A histidine stood at the end of a helix in the target, the transcriptional regulator SlyA from Lachnospiraceae. It marked a site where nonpolar helical surfaces met charged side chains and a short loop.

Target sequence: MQDTNNQNAPLELGRLIHILSCKMKCQNDCYTILEDSDLTPVQQQLLKFILLESAHKPIFQRDIEEAFQIRRSTVTGIIKLIEQKGYITRTSVESDARLKQLVPTEKAEALRPRIVEHIKKCEAALSAGIPDDKLHVCREVLCQMLDNLAASKCNCTDNKKEA

Starting binder, a helical miniprotein of 75 residues: DDDDEEDEEEFVRLAAEAGIPSSFARSFFRKLNRLAREGNIEELRDLLLIASYSRDESFPAIRFLARRFARVLSR

Structure prediction before any mutation:
Amino acid sequence: MQDTNNQNAPLELGRLIHILSCKMKCQNDCYTILEDSDLTPVQQQLLKFILLESAHKPIFQRDIEEAFQIRRSTVTGIIKLIEQKGYITRTSVESDARLKQLVPTEKAEALRPRIVEHIKKCEAALSAGIPDDKLHVCREVLCQMLDNLAASKCNCTDNKKEA
Amino acid sequence: DDDDEEDEEEFVRLAAEAGIPSSFARSFFRKLNRLAREGNIEELRDLLLIASYSRDESFPAIRFLARRFARVLSR
Repeated sequence: MQDTNNQNAPLELGRLIHILSCKMKCQNDCYTILEDSDLTPVQQQLLKFILLESAHKPIFQRDIEEAFQIRRSTVTGIIKLIEQKGYITRTSVESDARLKQLVPTEKAEALRPRIVEHIKKCEAALSAGIPDDKLHVCREVLCQMLDNLAASKCNCTDNKKEA
Repeated sequence: DDDDEEDEEEFVRLAAEAGIPSSFARSFFRKLNRLAREGNIEELRDLLLIASYSRDESFPAIRFLARRFARVLSR
């Protein structure tokens, strides 16, 4: 019934995807993993980034600078603070002593279940009331759209310094 | 076990395109594979979920992992 009477057909897919992305980003940015902490929201976002990324790869200060587009000195200050509070350690890499890997401590590792729980709640809310077979098709379609965009390679110039 | 070796090497190749060193990629793949073999499906699912929230450039490698473990996760 709903498929034969598609009231949403006039809405462009790109616009829908953009609005979804913005709402999901807002939901993620408002999430704090430490409710009664003296860590600021930005400091908690950097800690969350380290927890997420370090699960599958080594993380260095430059990864945070690149991901958040924040000045090096600001990132260094936040890293020192979350290290002082016992959430990370900085470990020298054997091949280059100047290169310091950011490694979560056991205190920080204990926070990963909270991140997983938040992700699961967000995903459940996103998929609420949608049959599993439609969600399966949706994942296939979204992945195809990603492949279509990768094939057309964007030739964008980042002019943030020029503005 | 032969399929595991081929899949590990493919993941390592895709991970390299995202800047992930081969030693870390191998360790992560082997951890996921061990969890699957042990029947620890909840932890496997959670680690893949965390990895899927990584930076965009890692997505091809993470999608490979999601497809690799899809049958185990769908049970």

The binder's third helix lay against the target's Leu52, Val116 and Ile119. Its second helix met the stretch around that histidine, His56, and its fourth reached the target's Leu146 and Asp147. All structures and outcomes here were computed and, though plausible, remain unconfirmed by experiment. Each variant was built on the best design so far, the incumbent, and compared with it.

Tyrosine in place of Phe24, together with isoleucine in place of Leu49, was predicted to strengthen binding. The tyrosine still rested on the target's Lys57 and Pro58 and added a hydrogen bond to Gln101, while the isoleucine kept the contacts with the target's Ile119 and Lys120. The new bond was a plausible source of the gain, though neither change was tested alone. Both were carried forward.

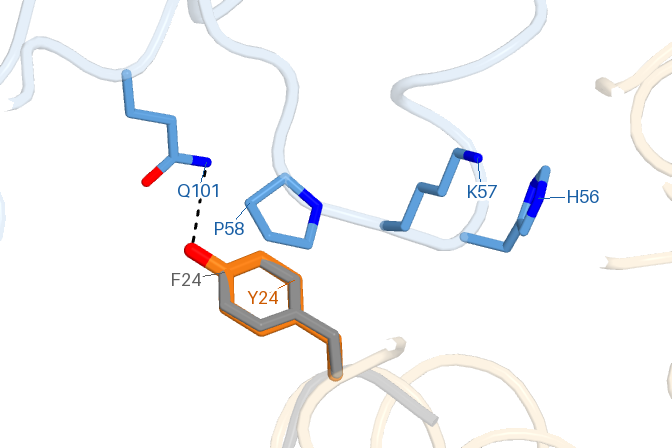
Tyrosine (orange) in place of Phe24 (gray), with target His56, Lys57, Pro58 and Gln101 in blue. Each close-up shows one of several predicted models, with close polar atoms joined by dashes; a bond that most other predictions lack is treated as absent in the text.

With asparagine in place of Ile50 and aspartate in place of Arg55, computed binding fell steeply, and no reliable complex emerged. Ile50 had nestled among the target's Leu52, Arg112 and Val116, and Arg55 had formed salt bridges with its Asp63 and Glu66. An amide probably suited the greasy patch poorly, and an acid would have faced like charges.

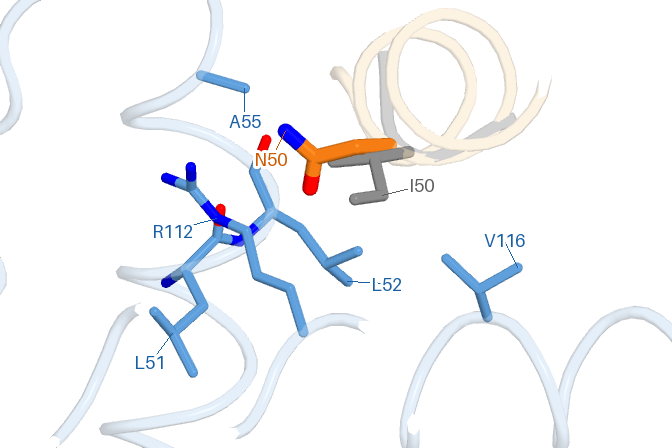
Asparagine in place of Ile50, overlaid on the incumbent's pose near target Leu52, Arg112 and Val116.

A variant with phenylalanine in place of Tyr53 and glutamine in place of Phe59 ranked lower. The ring at 53 still met the target's Ile119 but left Leu52 and, lacking a hydroxyl, lost the hydrogen bond to Glu123. The polar glutamine gave up the contact with the target's Leu146. Either loss could have mattered.

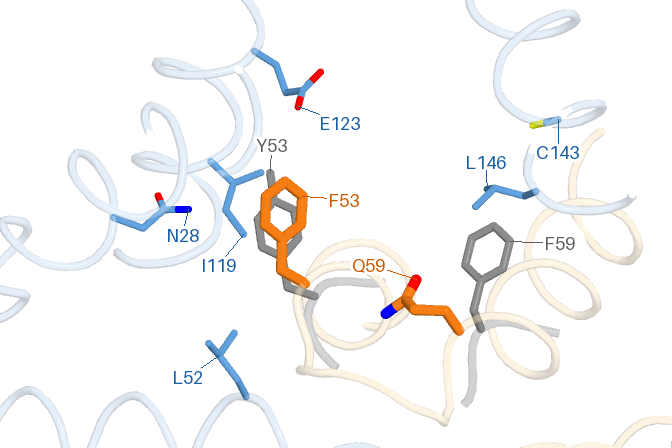
Phenylalanine in place of Tyr53 and glutamine in place of Phe59, with target Ile119, Glu123 and Leu146.

Serine in place of Ile49 and isoleucine in place of Arg63 were predicted to weaken binding greatly. The binder could not be placed with confidence. Serine was probably too small and polar to cover the target's Ile119 and Lys120, and isoleucine could not reproduce arginine's salt bridge to the target's Asp147.

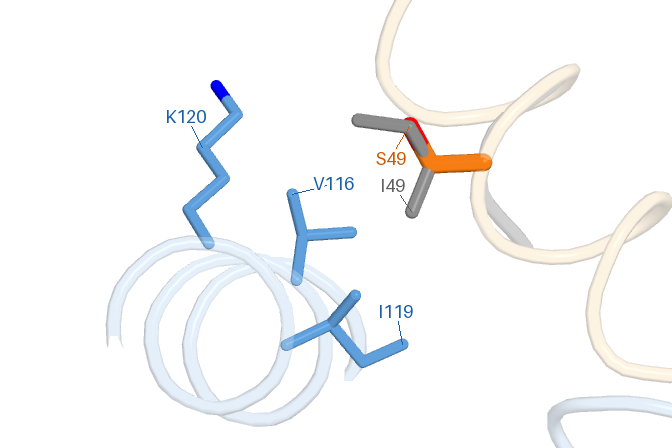
Serine in place of Ile49, overlaid on the incumbent's pose near target Val116, Ile119 and Lys120.

The modelled interface deteriorated sharply with leucine in place of Ile50 and phenylalanine in place of Tyr53. Although both changes were conservative, the binder's position became uncertain. Removing the hydroxyl that bonded to the target's Glu123 while reshaping the contact with its Leu52 and Val116 may have been too much at once.

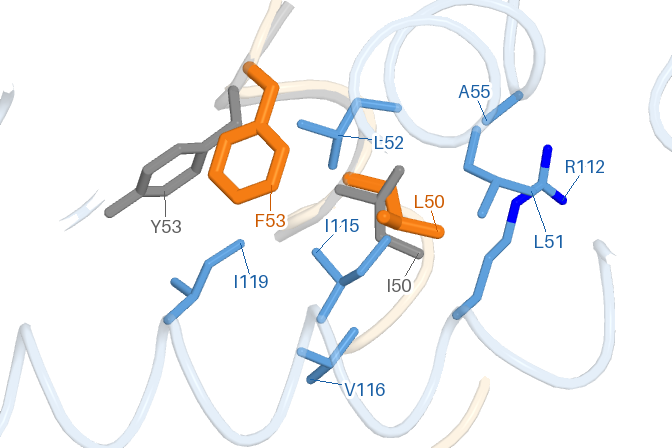
Leucine in place of Ile50 and phenylalanine in place of Tyr53, overlaid on the incumbent's pose near target Leu52, Val116 and Ile119.

Arginine in place of Tyr24, paired with tryptophan in place of Arg55, ranked far lower and gave no trustworthy arrangement. The new arginine would have brought positive charge toward the target's Lys57, while tryptophan offered no charge to its Asp63 and Glu66.

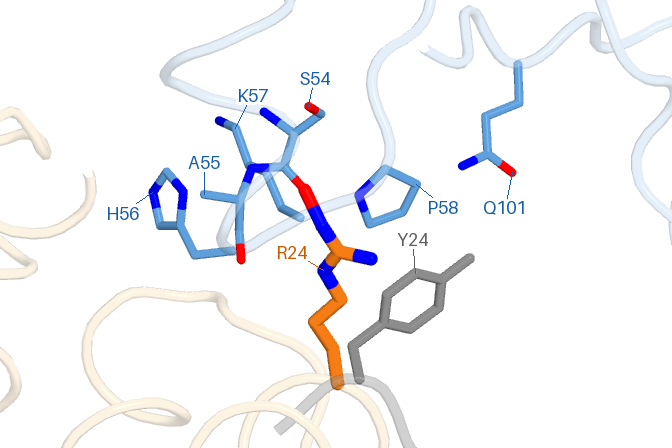
Arginine in place of Tyr24, with target Lys57, Pro58 and Gln101.

Phenylalanine in place of Ile49, proline in place of Tyr53 and aspartate in place of Glu57 sent computed binding far down, leaving the pose unresolved. Glu57 had only grazed the target's Lys161, so the other changes, both over the target's Ile119, were likelier causes. Proline removed an aromatic contact and may also have distorted the third helix.

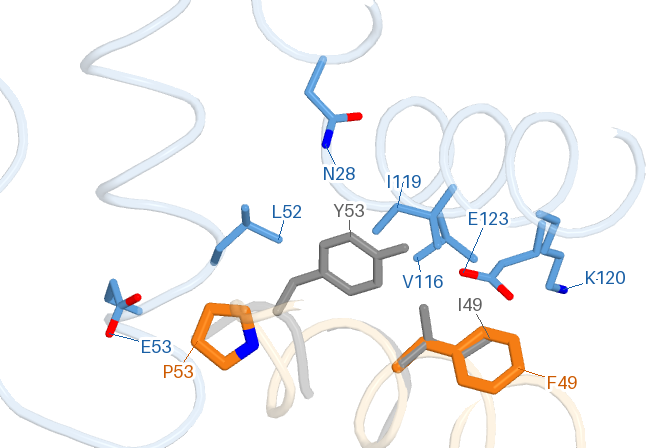
Proline in place of Tyr53 and phenylalanine in place of Ile49, overlaid on the incumbent's pose near target Ile119, Lys120 and Glu123.

Predicted binding was much weaker with methionine in place of Ile50 and glycine in place of Arg63. No dependable complex was found. A flexible chain had replaced a branched one against the target's Leu52 and Val116, while glycine, which tends to loosen helices, could not pair with the target's Asp147.

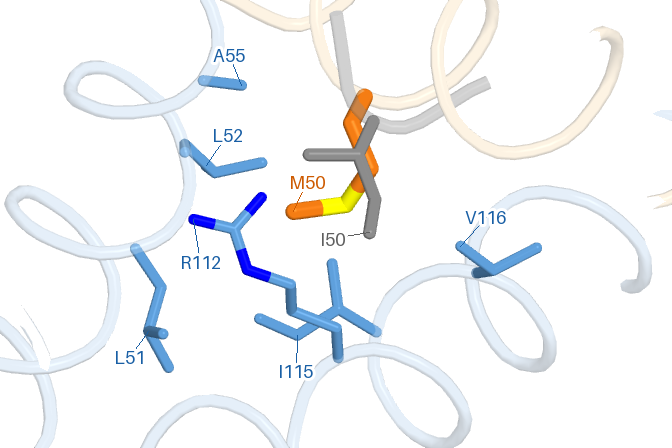
Methionine in place of Ile50, with target Leu52, Arg112 and Val116.

Combining tryptophan in place of Phe28, arginine in place of Phe59 and isoleucine in place of Arg63 lowered the ranking greatly, and the docking became doubtful. The larger ring may have crowded the target's Ala55 and His56. The fourth helix also appeared mismatched, offering a charge to the target's Leu146 and a hydrocarbon to its Asp147.

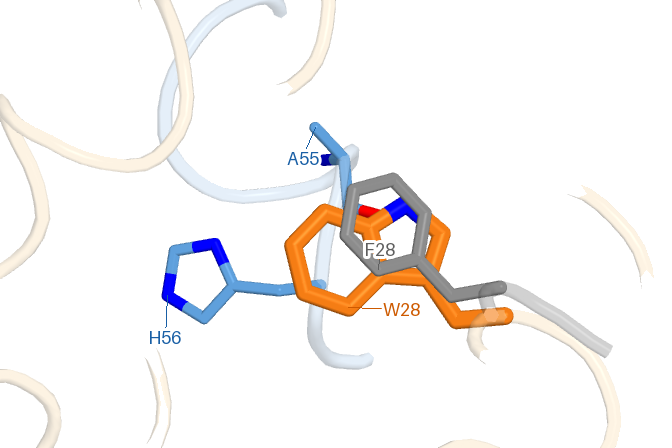
Tryptophan in place of Phe28, with target Ala55 and His56.

Phenylalanine in place of Asp46 and methionine in place of Arg63 made the modelled interface much worse, with no convincing placement. The original residues had formed salt bridges with the target's Lys120 and Asp147, respectively, and nonpolar bulk was apparently no substitute.

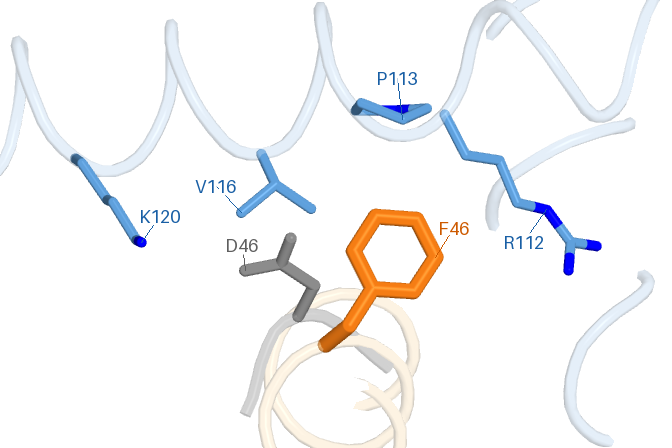
Phenylalanine in place of Asp46, with target Arg112, Val116 and Lys120.

Computed binding dropped heavily with leucine in place of Ile20, proline in place of Asp46 and histidine in place of Arg55. Without a reliable pose, the causes could only be inferred. Ile20 had touched the target's Lys57, proline could not pair with its Lys120, and a short, mostly neutral histidine was unlikely to engage its Asp63 and Glu66.

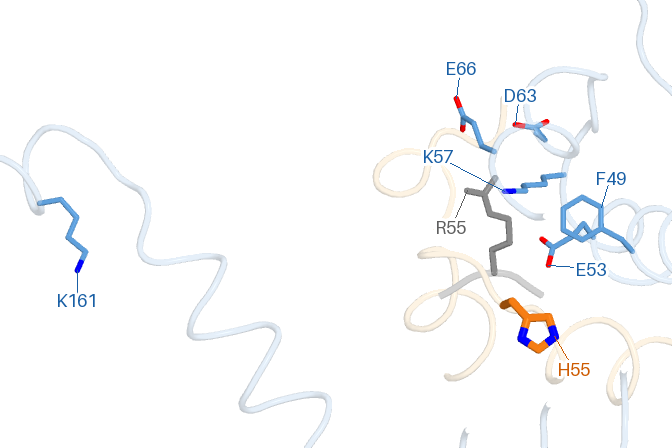
Histidine in place of Arg55, with target Phe49, Glu53, Asp63 and Glu66.

With tyrosine in place of Phe11 and leucine in place of Ile50, the modelled interface improved. Leucine retained the target's Leu52, Arg112 and Val116 and also reached Ile115, while position 11, previously out of contact, brushed the target's His56. Elsewhere the binder's Ala51 met the target's His56, Arg55 formed a salt bridge with target Glu53, and Ser58 hydrogen-bonded to target Lys57. Leucine's earlier poor showing therefore seemed to have depended on the residues accompanying it. This variant became the incumbent.

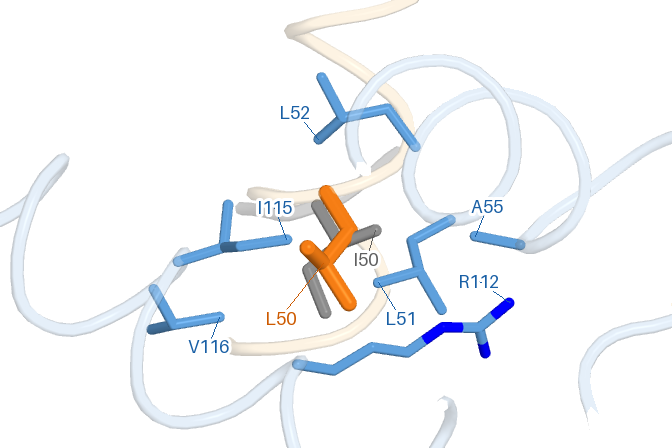
Leucine in place of Ile50, with target Leu52, Arg112, Ile115 and Val116.

Serine in place of both Leu50 and Phe59 was predicted to weaken binding. Ser50 touched the target's Leu52 and hydrogen-bonded to Arg112 but no longer reached Ile115 or Val116, and Ser59 let go of the target's Leu146. Salt bridges to the target's Lys120 and Glu53 also disappeared, though one formed with Lys57. The new contacts apparently did not repay these losses.

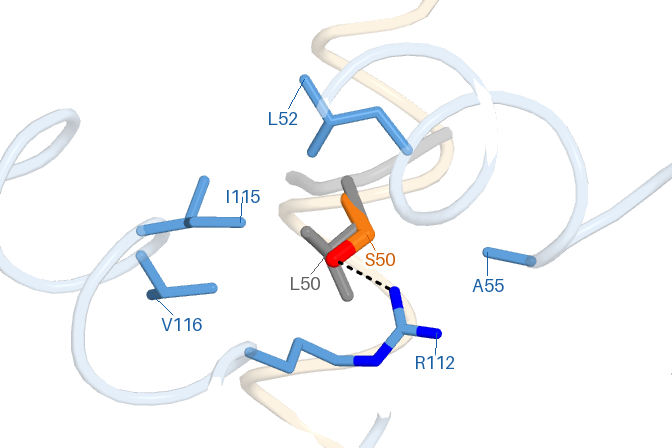
Serine in place of Leu50, with target Leu52, Arg112, Ile115 and Val116.

Methionine in place of Tyr24, tyrosine in place of Phe28 and proline in place of Arg55 ranked far lower. Tyr28 preserved its predecessor's contacts, whereas Met24 stayed on the target's loop but lost the hydrogen bond to Gln101. Proline gave up the most, merely leaning on the target's Glu53, without arginine's backbone hydrogen bond, salt bridges or contact with target Phe49.

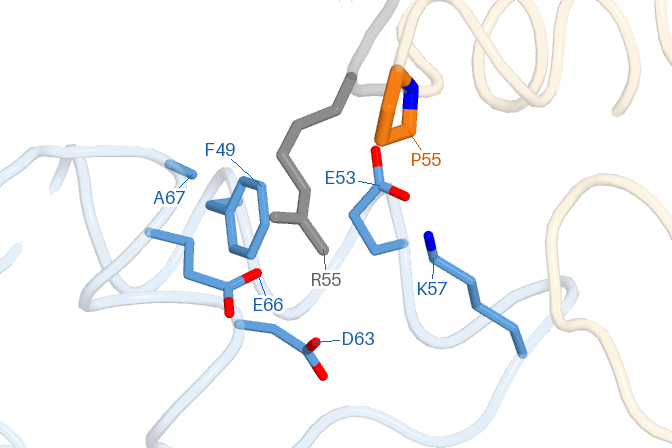
Proline in place of Arg55, with target Phe49, Glu53, Asp63 and Glu66.

Arginine in place of Asn40, alanine in place of Leu47 and histidine in place of Ser58 raised computed binding. Positions 40 and 47 had no lasting contact before or after. Position 58 traded a hydrogen bond to the target's Lys57 for packing against His56. The binder's Ile20 also shifted onto that histidine, Pro21 moved to target Lys57, and Tyr24 gained target Ala55 while losing its bond to Gln101. Closer packing around the target's histidine may have explained the gain, although no change was isolated. All three were kept.

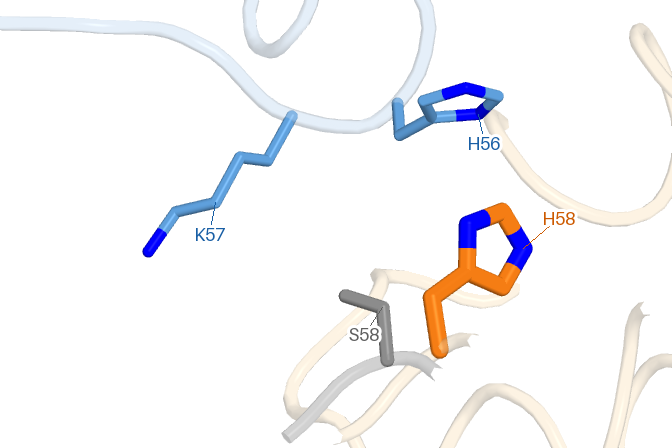
Histidine in place of Ser58, with target His56 and Lys57.

With alanine in place of Asp46, threonine in place of Ile49 and tyrosine in place of Ala51, the modelled interface deteriorated severely. Alanine still touched the target's Val116 but lost the salt bridge to Lys120, and threonine offered the target's Ile119 less nonpolar surface. Tyr51 settled against the target's His56, and hydrogen bonds appeared elsewhere, evidently without compensating.

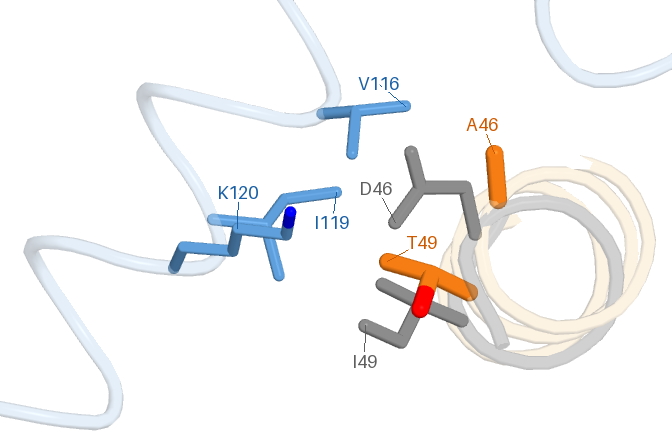
Alanine in place of Asp46 and threonine in place of Ile49, with target Val116, Ile119 and Lys120.

Serine in place of Asp1, glycine in place of Asp2 and alanine in place of Phe64 left predicted binding essentially unchanged. None of these positions steadily touched the target in either form, and the incumbent stayed.

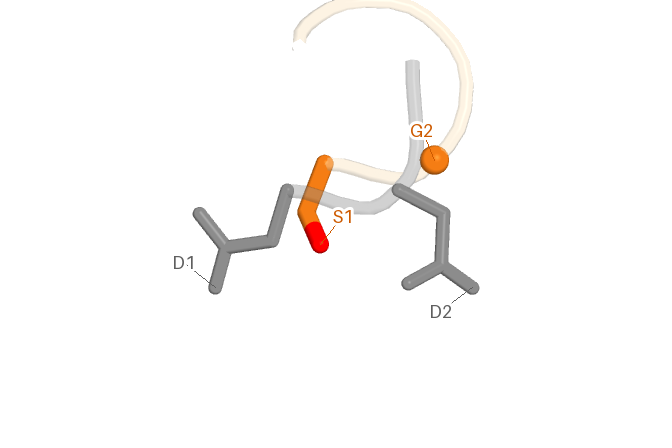
Serine in place of Asp1 and glycine in place of Asp2, with no target residue near enough to draw.

Glycine in place of Asp2, this time with tyrosine in place of Arg68, ranked far lower. Neither position held a contact before or after. The binder's Tyr24 left the target's Ala55 and Pro21 regained target Pro58, shifts too small to explain the result. Since the glycine had just been tolerated, the change at 68 was the likelier cause.

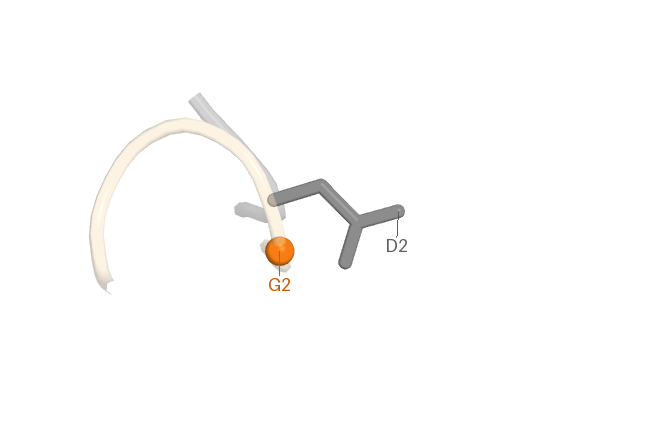
Glycine in place of Asp2, with no target residue near enough to draw.

Threonine in place of Ile20, histidine in place of Phe28 and tyrosine in place of Arg63 were predicted to weaken binding greatly. Thr20 gained a hydrogen bond to the backbone of the target's His56, but His28 only skimmed that residue. Tyr63 kept a contact with the target's Cys143 while forfeiting the salt bridge to Asp147. These losses presumably outweighed the added hydrogen bonds, here and elsewhere.

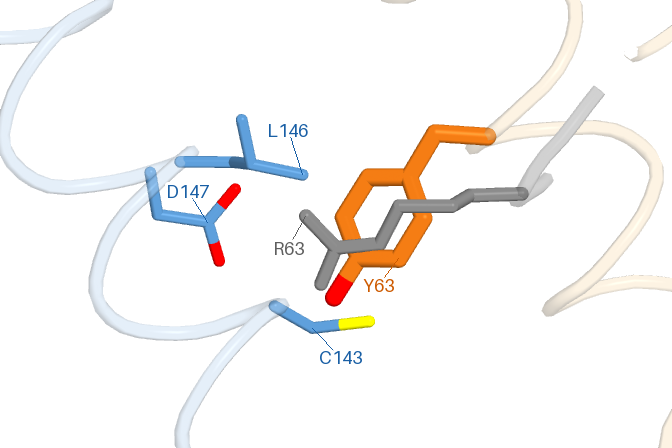
Tyrosine in place of Arg63, with target Cys143, Leu146 and Asp147.

The best design overall carried Tyr11, Tyr24, Arg40, Ala47, Ile49, Leu50 and His58. It ranked far above the start, and its interface was predicted with confidence.

Final sequence: DDDDEEDEEEYVRLAAEAGIPSSYARSFFRKLNRLAREGRIEELRDALILASYSRDEHFPAIRFLARRFARVLSR

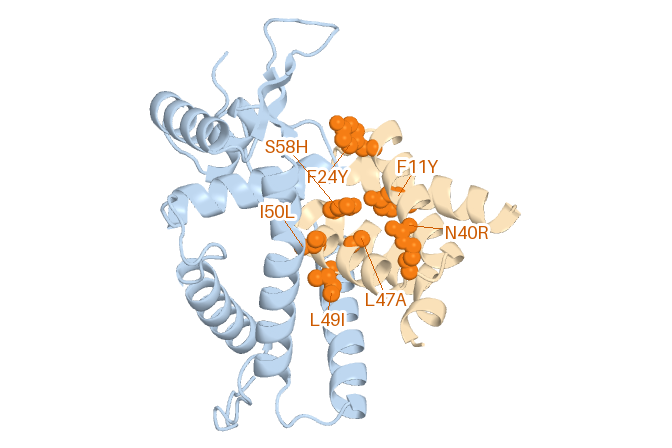
The whole final complex, with the target pale blue, the binder pale orange and the side chains that differ from the start as orange spheres.

The predictions favored a nonpolar face on the binder's third helix, with leucine at 50 against the target's Leu52, Ile115 and Val116, and isoleucine at 49 and tyrosine at 53 over its Ile119. They also favored phenylalanine at 59 on the target's Leu146, and a cluster of binder residues, Ile20, Tyr24, Phe28 and His58, around the target's His56. The preferred charges were aspartate at 46 opposite the target's Lys120, arginine at 63 opposite its Asp147, and arginine at 55 beside its Glu53, although the earlier salt bridges from position 55 were absent in the final model.

Because changes always came in groups, these preferences remained inferences. Taken together, the predictions argued against small polar residues on the nonpolar contacts, proline at the interface and removal of the binder's charges at 46, 55 or 63, and they counselled care even at positions, such as 68, that made no steady contact with the target.